# Reading an antibody interface on thioredoxin

Our target is thioredoxin, a small redox protein that reduces disulfide bonds through a pair of active-site cysteines.

Here is its sequence: MLVHPVKDETFREEVLNHNLPVLVDFWAPWCGPCRMVSSIVDQVAEEYAASIKVVKVNTDENPSTASEYGIRSIPTLMIFKDGQRVDTVIGAVPRTTLSNTLSKYIK

And here is the antibody Fv we start from: VH: QVQLVQSGAEVKKPGSSVKVSCKASGYTSTRSSTSWVRQAPGQGLEYLGIIMMLTGITNYNEKFKGRVTITADKSTSTAYMELSSLRSEDTAVYYCARRDVDTGLGGIDPHVWGQGTMVTVSS VL: DVVMTQSPLSLPVTLGQPASISCRSSQSLFSYDGETALYWFQQRPGQSPRRLIYKVSNRASGVPDRFSGSGSGTDFTLKISRVEAEDVGVYYCMQMGHSPPTFGQGTKLEIK

Predicted structure:
Amino acid sequence: MLVHPVKDETFREEVLNHNLPVLVDFWAPWCGPCRMVSSIVDQVAEEYAASIKVVKVNTDENPSTASEYGIRSIPTLMIFKDGQRVDTVIGAVPRTTLSNTLSKYIK
Amino acid sequence: QVQLVQSGAEVKKPGSSVKVSCKASGYTSTRSSTSWVRQAPGQGLEYLGIIMMLTGITNYNEKFKGRVTITADKSTSTAYMELSSLRSEDTAVYYCARRDVDTGLGGIDPHVWGQGTMVTVSS
Amino acid sequence: DVVMTQSPLSLPVTLGQPASISCRSSQSLFSYDGETALYWFQQRPGQSPRRLIYKVSNRASGVPDRFSGSGSGTDFTLKISRVEAEDVGVYYCMQMGHSPPTFGQGTKLEIK
Repeated sequence: MLVHPVKDETFREEVLNHNLPVLVDFWAPWCGPCRMVSSIVDQVAEEYAASIKVVKVNTDENPSTASEYGIRSIPTLMIFKDGQRVDTVIGAVPRTTLSNTLSKYIK
Repeated sequence: QVQLVQSGAEVKKPGSSVKVSCKASGYTSTRSSTSWVRQAPGQGLEYLGIIMMLTGITNYNEKFKGRVTITADKSTSTAYMELSSLRSEDTAVYYCARRDVDTGLGGIDPHVWGQGTMVTVSS
Repeated sequence: DVVMTQSPLSLPVTLGQPASISCRSSQSLFSYDGETALYWFQQRPGQSPRRLIYKVSNRASGVPDRFSGSGSGTDFTLKISRVEAEDVGVYYCMQMGHSPPTFGQGTKLEIK
């Protein structure tokens, strides 16, 4: 599983304390557009496996992290680097939009 | 013990709106979601939508085509469901149900239902 | 929408005997986080529904251990090992793994 789930309790360790850029997929099972974006995120995780870490946060089960980062709608993708949020992509976007956004934070 | 108390029964005319409240008392967690479900007389259960109480994120059953709006007031632990452009087919008991998120402490979050609010739509 | 199909819709049972209710979904309920959001509710006559089972097999607080849930993917089962008079009511499965969440048609359990 290239994209692994992260919980409120493990977010700091898995995302903030990680040495590569981290792409975070904020989603919920009952969110229709989230399934489409998750497929794109899986593809990106495979393509950039050596350059980024990709995780997912189920906002229905982990509302504290979603609240802390101001998630007001899903799907929302965030990019973290060196313990900080550096970018946000809101909504169901094409793969190319996500790839172009990620390229800003990868050498 | 968590209890959900809903607002009282309403009789409405077609074309009007109704807003039902659902207040949690007792133990209340901001790590929870509130769902709205209805049951027409003698019928099964039908889902209307959900709100995550902490973030305000909502999702609606598309069947209702924007007629339903769900909101929350975190400071009072109250969720609201408003259904507009009422039709006779909307006559039902409306329930709220609250689910607290399992944080790994204690294992099982309560999932409790309100007592139901009868909404009757008639001319 | 994911269709939840319950079988049987009417379940007359002799007191003390086991009962089994099937719930089948039109799509897999396995989600990306490895969880399965499949729930069972009981609605006694004249009452609000109450949750019996969450996430396939976990009994809710206060639910007797004669109730159990099992299954995976698209096929799920609620079992009552020994039916008691208080078990009369309608039982619903519900999925919350796809939008919108949907319920089965209900299974009416009666004592014969």

The site lies around the target's W30, in the loop just before those cysteines. Nearby are T59 and the acidic D60 and E61, then a helix carrying P63 to S67 and a loop from I71 to I74. The site also takes in the target's D8, W27, P29, R35, S38 and K56.

Antibody residues carry the label VH or VL, and numbering runs sequentially along each chain, without a standard antibody scheme. All the structures and binding effects here are computed rather than measured, and they may be mistaken. Each mutant is built on the best design so far, which we call the template, and is compared with it.

## Around the target's tryptophan

We begin with VH I57Q/VL S99G. VH I57, in CDR-H2, lies against the target's W30, I71, R72 and I74, while VL S99, in CDR-L3, hydrogen-bonds to the backbone of W30.

The pair is predicted to destabilize the complex severely, so we keep the starting design. No reliable binding pose emerges, which leaves us no new contacts to inspect. Glutamine may be too polar for that largely greasy patch, and glycine gives up a hydroxyl while loosening the backbone. Either swap could be responsible.

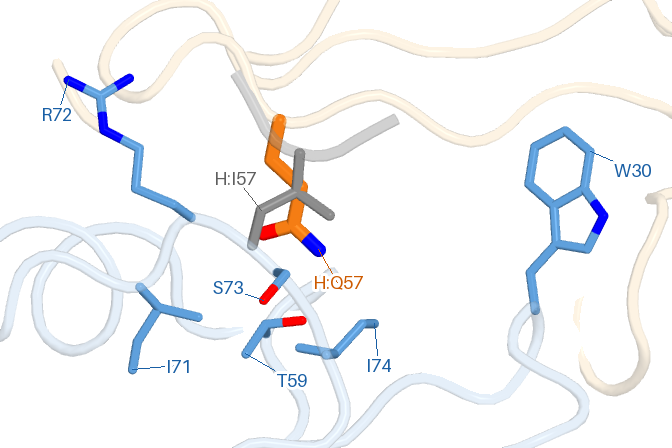
The VH I57Q swap, with the old side chain in gray, the new one in orange, and target residues including W30, I71, R72 and I74 in blue. Here and below, any dashes link polar atoms that lie close in one sampled model; the text follows the consensus of the predictions, so the two can differ.

Now take VH M52I/VL Y32S. VH M52, in CDR-H2, touches the target's W30, T59 and D60. VL Y32, in CDR-L1, rests on the target's W27, S38 and K56, with a backbone hydrogen bond to K56.

This mutant is predicted to stabilize the complex greatly, and it becomes the template. VH I52 keeps methionine's partners, VL S32 retains only a hydrogen bond to K56, and VL P101 now meets W30. Perhaps the stiffer, branched isoleucine fills the space with less loss of freedom, though this mutant alone cannot separate the swaps.

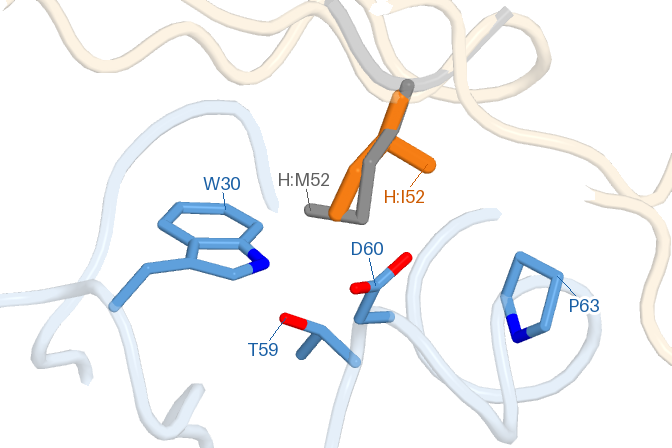
VH M52I beside the target's W30, T59, D60 and P63.

Our next mutant is VH T55N/VL S99G. VH T55, in CDR-H2, sits against the target helix at A66 and S67. VL S99 both touches the target's W30 and hydrogen-bonds to its backbone.

The prediction is a large destabilization, with no dependable pose, and the template stands. Both mutants containing VL S99G have now fared badly, which casts suspicion on glycine. But it has had a partner each time, and asparagine may also fit the helix less well than threonine.

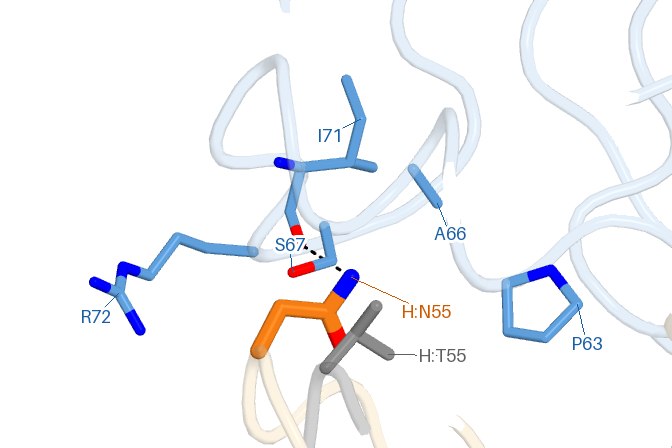
VH T55N with the target's P63, A66, S67, I71 and R72.

What about VH I50H/N59Y? Both original residues belong to CDR-H2 and lean on the target's W30, and both swaps bring in a ring.

Together they are predicted to destabilize the complex strongly, so neither is kept. Both rings touch W30, VH H50 hydrogen-bonds to it, and VH I57 reaches it too. However, VH I52 loses W30 and T59, and VH S33 loses a hydrogen bond to the target's D60. The likely lesson is that added bulk can make contacts while displacing more useful ones.

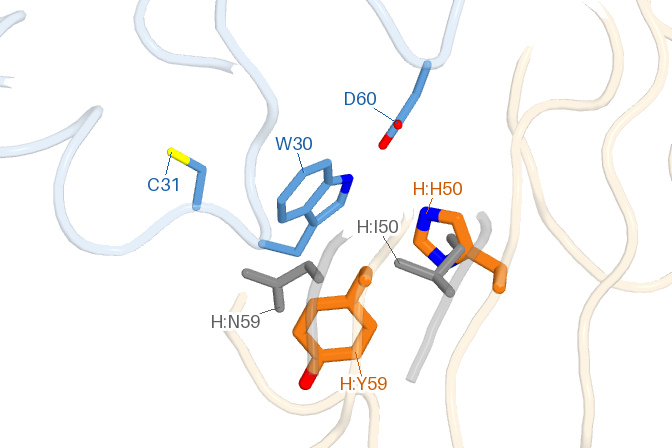
VH I50H/N59Y next to the target's W30, C31 and D60.

## The light-chain loops

Here is a single swap, VL S32Y. It returns the starting tyrosine to the position where serine hydrogen-bonds to the target's K56.

Predicted stability is essentially unchanged, and the template keeps serine. Tyrosine recovers its contacts with the target's W27, S38 and K56, to no evident benefit. Notice that this mutant differs from the start only by VH M52I, so we can now credit the earlier gain to that isoleucine.

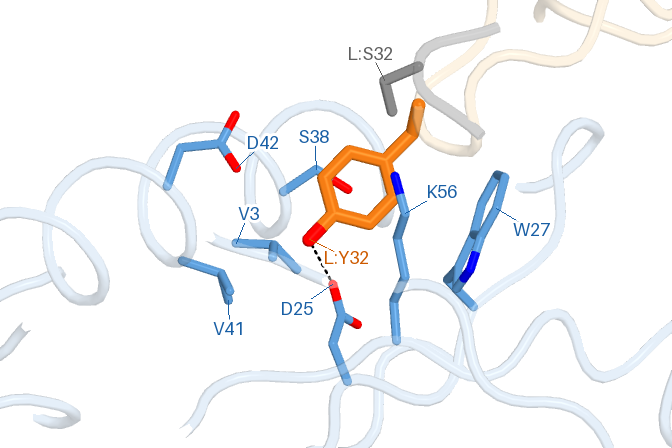
VL S32Y among target residues including D25, W27, S38 and K56.

Over in CDR-L3, VL H98Y replaces a histidine that hydrogen-bonds to the target's R35.

This swap is predicted to destabilize the complex, and histidine stays. The tyrosine lies against R35, and the backbone of VL G97 picks up a hydrogen bond to that arginine. Apparently this arrangement does not make up for the smaller ring and its direct polar contact.

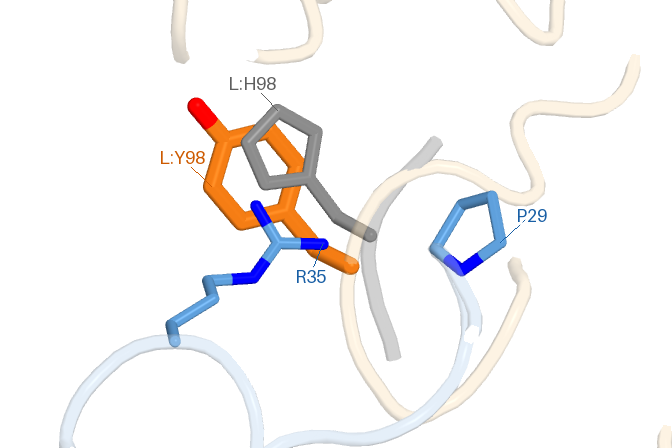
VL H98Y near the target's P29 and R35.

## Along the acidic loop and its neighbors

Consider VH I50L/I52T. Both isoleucines contact the target's W30, and VH I52 also reaches T59 and D60.

We get a large predicted destabilization and no trustworthy pose, so both isoleucines remain. Threonine keeps the branching but is smaller and more polar, while leucine keeps the size but moves the branch. The fit around W30 may depend on exact shape as well as hydrophobicity.

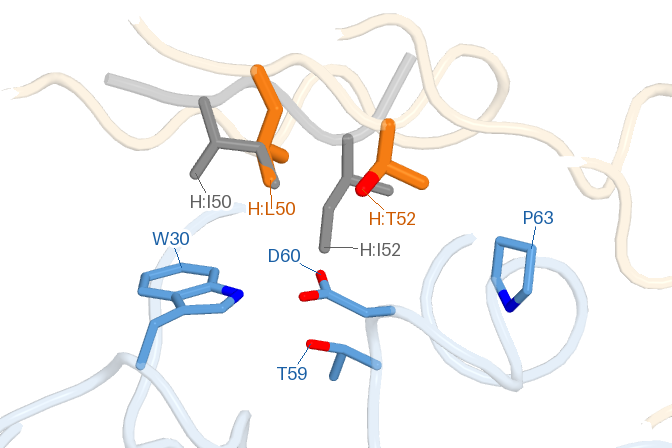
VH I50L/I52T with the target's W30, T59, D60 and P63.

Next comes VH I108T/VL S32D. VH I108, in CDR-H3, only grazes the target's E61, and VL S32 has its hydrogen bond to the target's K56.

The complex is predicted to be about as stable as before, and we keep the template. Neither new residue holds a lasting target contact, although the VL G97 backbone bonds to R35. You might expect aspartate to pair with K56, but no steady salt bridge appears. Both positions seem fairly tolerant.

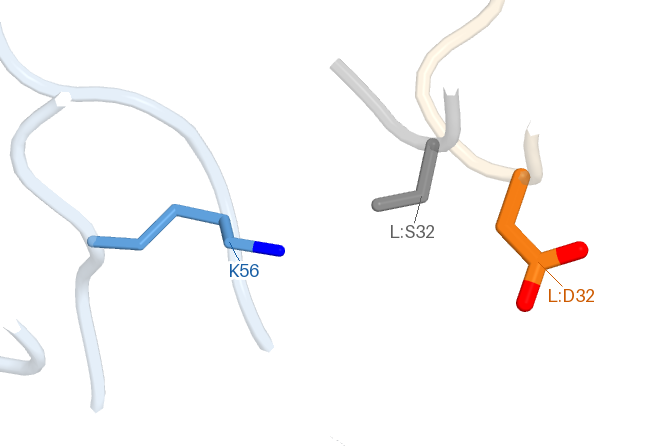
VL S32D and the target's K56.

In VH S33A/R99N, both original residues engage the target's D60: VH S33 through a hydrogen bond from CDR-H1, and VH R99 through a salt bridge from CDR-H3.

These swaps are predicted to destabilize the complex sharply and are dropped. Without a credible pose, we can only reason from chemistry. Removing both a hydroxyl and a positive charge probably leaves that carboxylate poorly compensated at the interface.

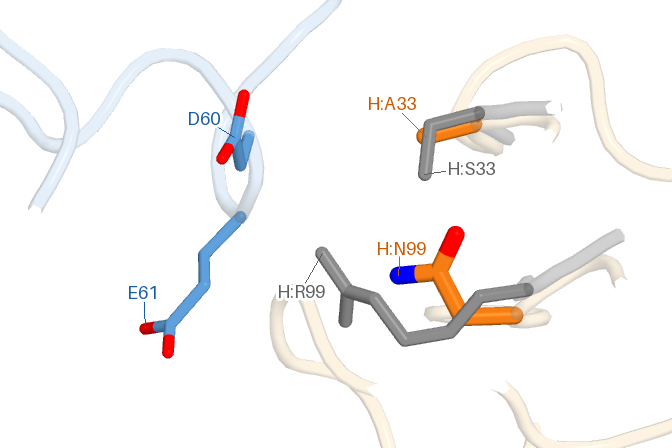
VH S33A/R99N beside the target's D60 and E61.

Staying in CDR-H1, we have VH R31Y. The arginine forms a salt bridge with the target's D8, lies along P63 and hydrogen-bonds to S64.

On its own, this swap is predicted to destabilize the complex severely, so arginine stays. No convincing pose is found. Tyrosine could plausibly cover a proline, but it lacks the charge and flexible reach that seem to matter here.

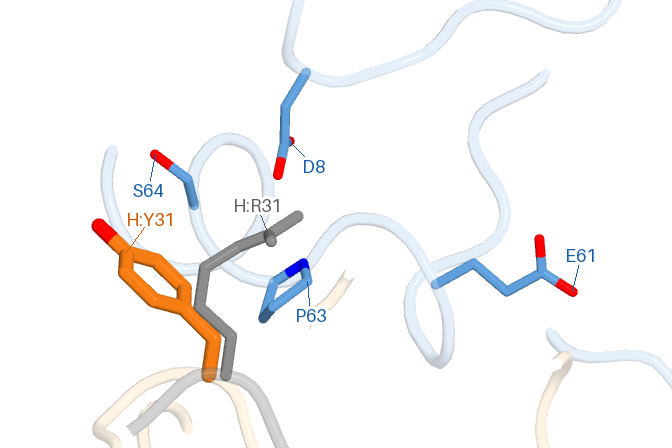
VH R31Y with the target's D8, E61, P63 and S64.

## Across the face from W27 to W30

Now look at VH N59I/VL D33E. VH N59 touches the target's W30, and VL D33, in CDR-L1, touches the target's P5 and W27.

A strong destabilization is predicted, with no reliable pose, and the template is unchanged. Isoleucine puts a nonpolar branch where an amide was, and glutamate pushes a negative charge farther out. We cannot tell which matters more.

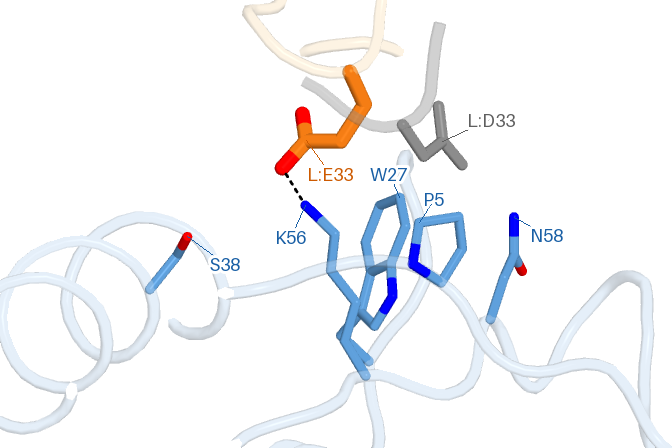
VL D33E among the target's P5, W27, S38, K56 and N58.

The mutant VH I57M/VL P101V exchanges nonpolar residues for others. In the template, VH I57 rests on the target's I71, R72 and I74, and VL P101, in CDR-L3, rests on W30.

The pair is predicted to destabilize the complex greatly, and we set it aside. The binding pose is again uncertain. Methionine is more flexible than isoleucine, and valine lacks proline's backbone constraint, so lost rigidity is one possible explanation.

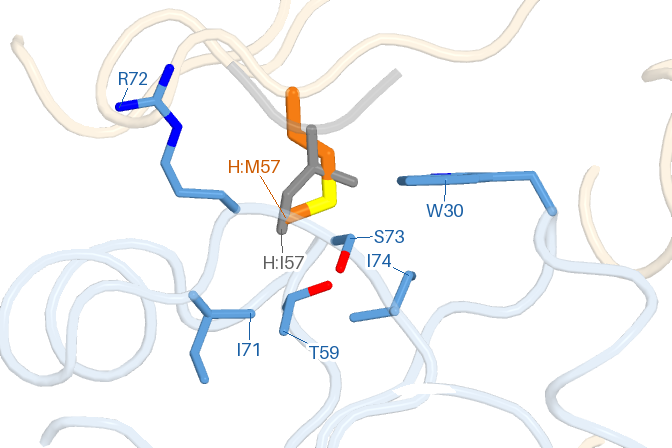
VH I57M with target residues including W30, I71, R72 and I74.

Back in CDR-L1, VL A37Y places a large ring where alanine makes no sustained contact with the target.

This swap is predicted to stabilize the complex, giving us a new template. The tyrosine reaches the target's P29, and the VL G97 backbone gains a hydrogen bond to R35. Aromatic rings often sit well against proline, and this one probably fills space that alanine leaves empty.

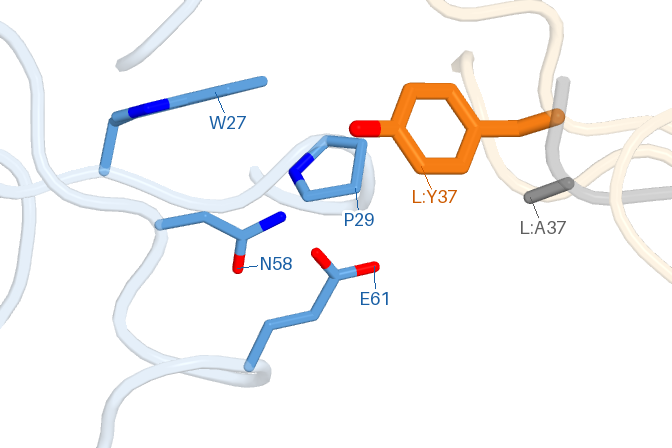
VL A37Y near the target's W27, P29, N58 and E61.

On that template comes VH D100Y/VL S32Y. VH D100, in CDR-H3, has no persistent target contact, while VL S32 hydrogen-bonds to the target's K56.

The combination is predicted to stabilize the complex, and both swaps are carried forward. VL Y32 lies against the target's W27, S38 and K56, makes a backbone hydrogen bond to K56, and also hydrogen-bonds to D25. VH Y100 finds no steady partner on the target, so contacts do not explain any part it plays. Remember that VL S32Y was neutral on the earlier template. The gain could come from VH Y100, from VL Y32 in its new surroundings, or from both.

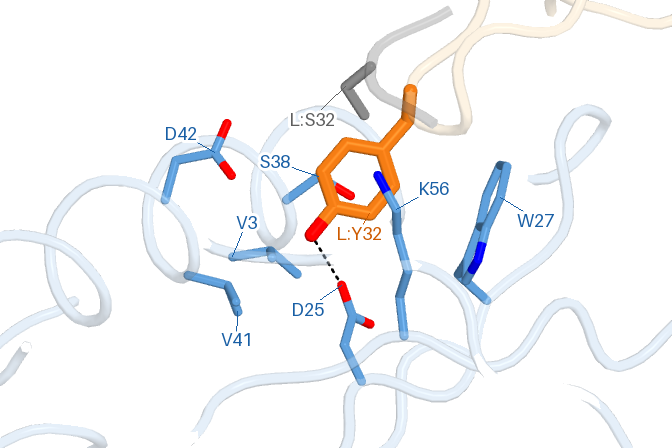
VL S32Y with target residues including D25, W27, S38 and K56.

## What this thioredoxin surface asks for

That mutant is the best of the series, and its complex is predicted to be far more stable than the starting one. It differs from the start by VH M52I/D100Y and VL A37Y, with VL Y32 back in place.

Here is its sequence: VH: QVQLVQSGAEVKKPGSSVKVSCKASGYTSTRSSTSWVRQAPGQGLEYLGIIIMLTGITNYNEKFKGRVTITADKSTSTAYMELSSLRSEDTAVYYCARRYVDTGLGGIDPHVWGQGTMVTVSS VL: DVVMTQSPLSLPVTLGQPASISCRSSQSLFSYDGETYLYWFQQRPGQSPRRLIYKVSNRASGVPDRFSGSGSGTDFTLKISRVEAEDVGVYYCMQMGHSPPTFGQGTKLEIK

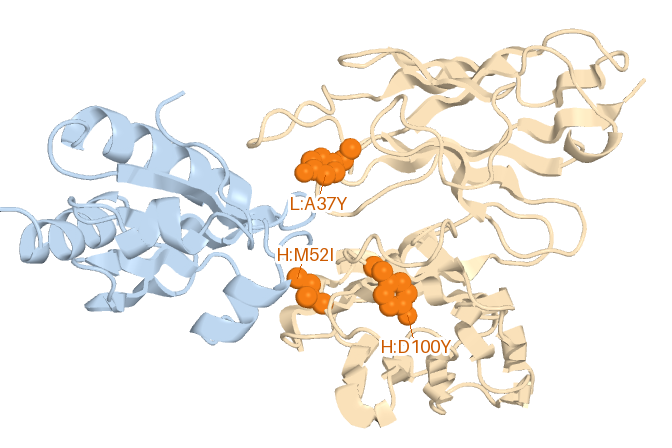
The whole final complex, with thioredoxin in pale blue, the antibody in pale orange, and side chains that differ from the start as orange spheres.

So what do the predictions favor? They favor a close fit around the target's W30, supplied by VH I50, I52 and N59 with VL M96 and P101, while VL S99 bonds to its backbone. The clearest preference there is isoleucine over methionine at VH 52. Alongside, the branched VH T55 and I57 cover the target's helix and following loop, though our evidence for them comes only from paired swaps.

They also favor complementary partners for the target's acids: VH R31 for D8, VH S33 and R99 for D60, and the untested VL K55 for E61. On the light chain, they prefer tyrosine at VL 37 against the target's P29, and histidine over tyrosine at VL 98. VL 32 is more forgiving, with tyrosine there favored in combination with VH Y100.

The things to avoid, by these predictions, are crowding W30 with extra rings, removing the arginines that face the acids, and probably loosening CDR-L3. A new contact is most promising where it fills open space and leaves its neighbors in place.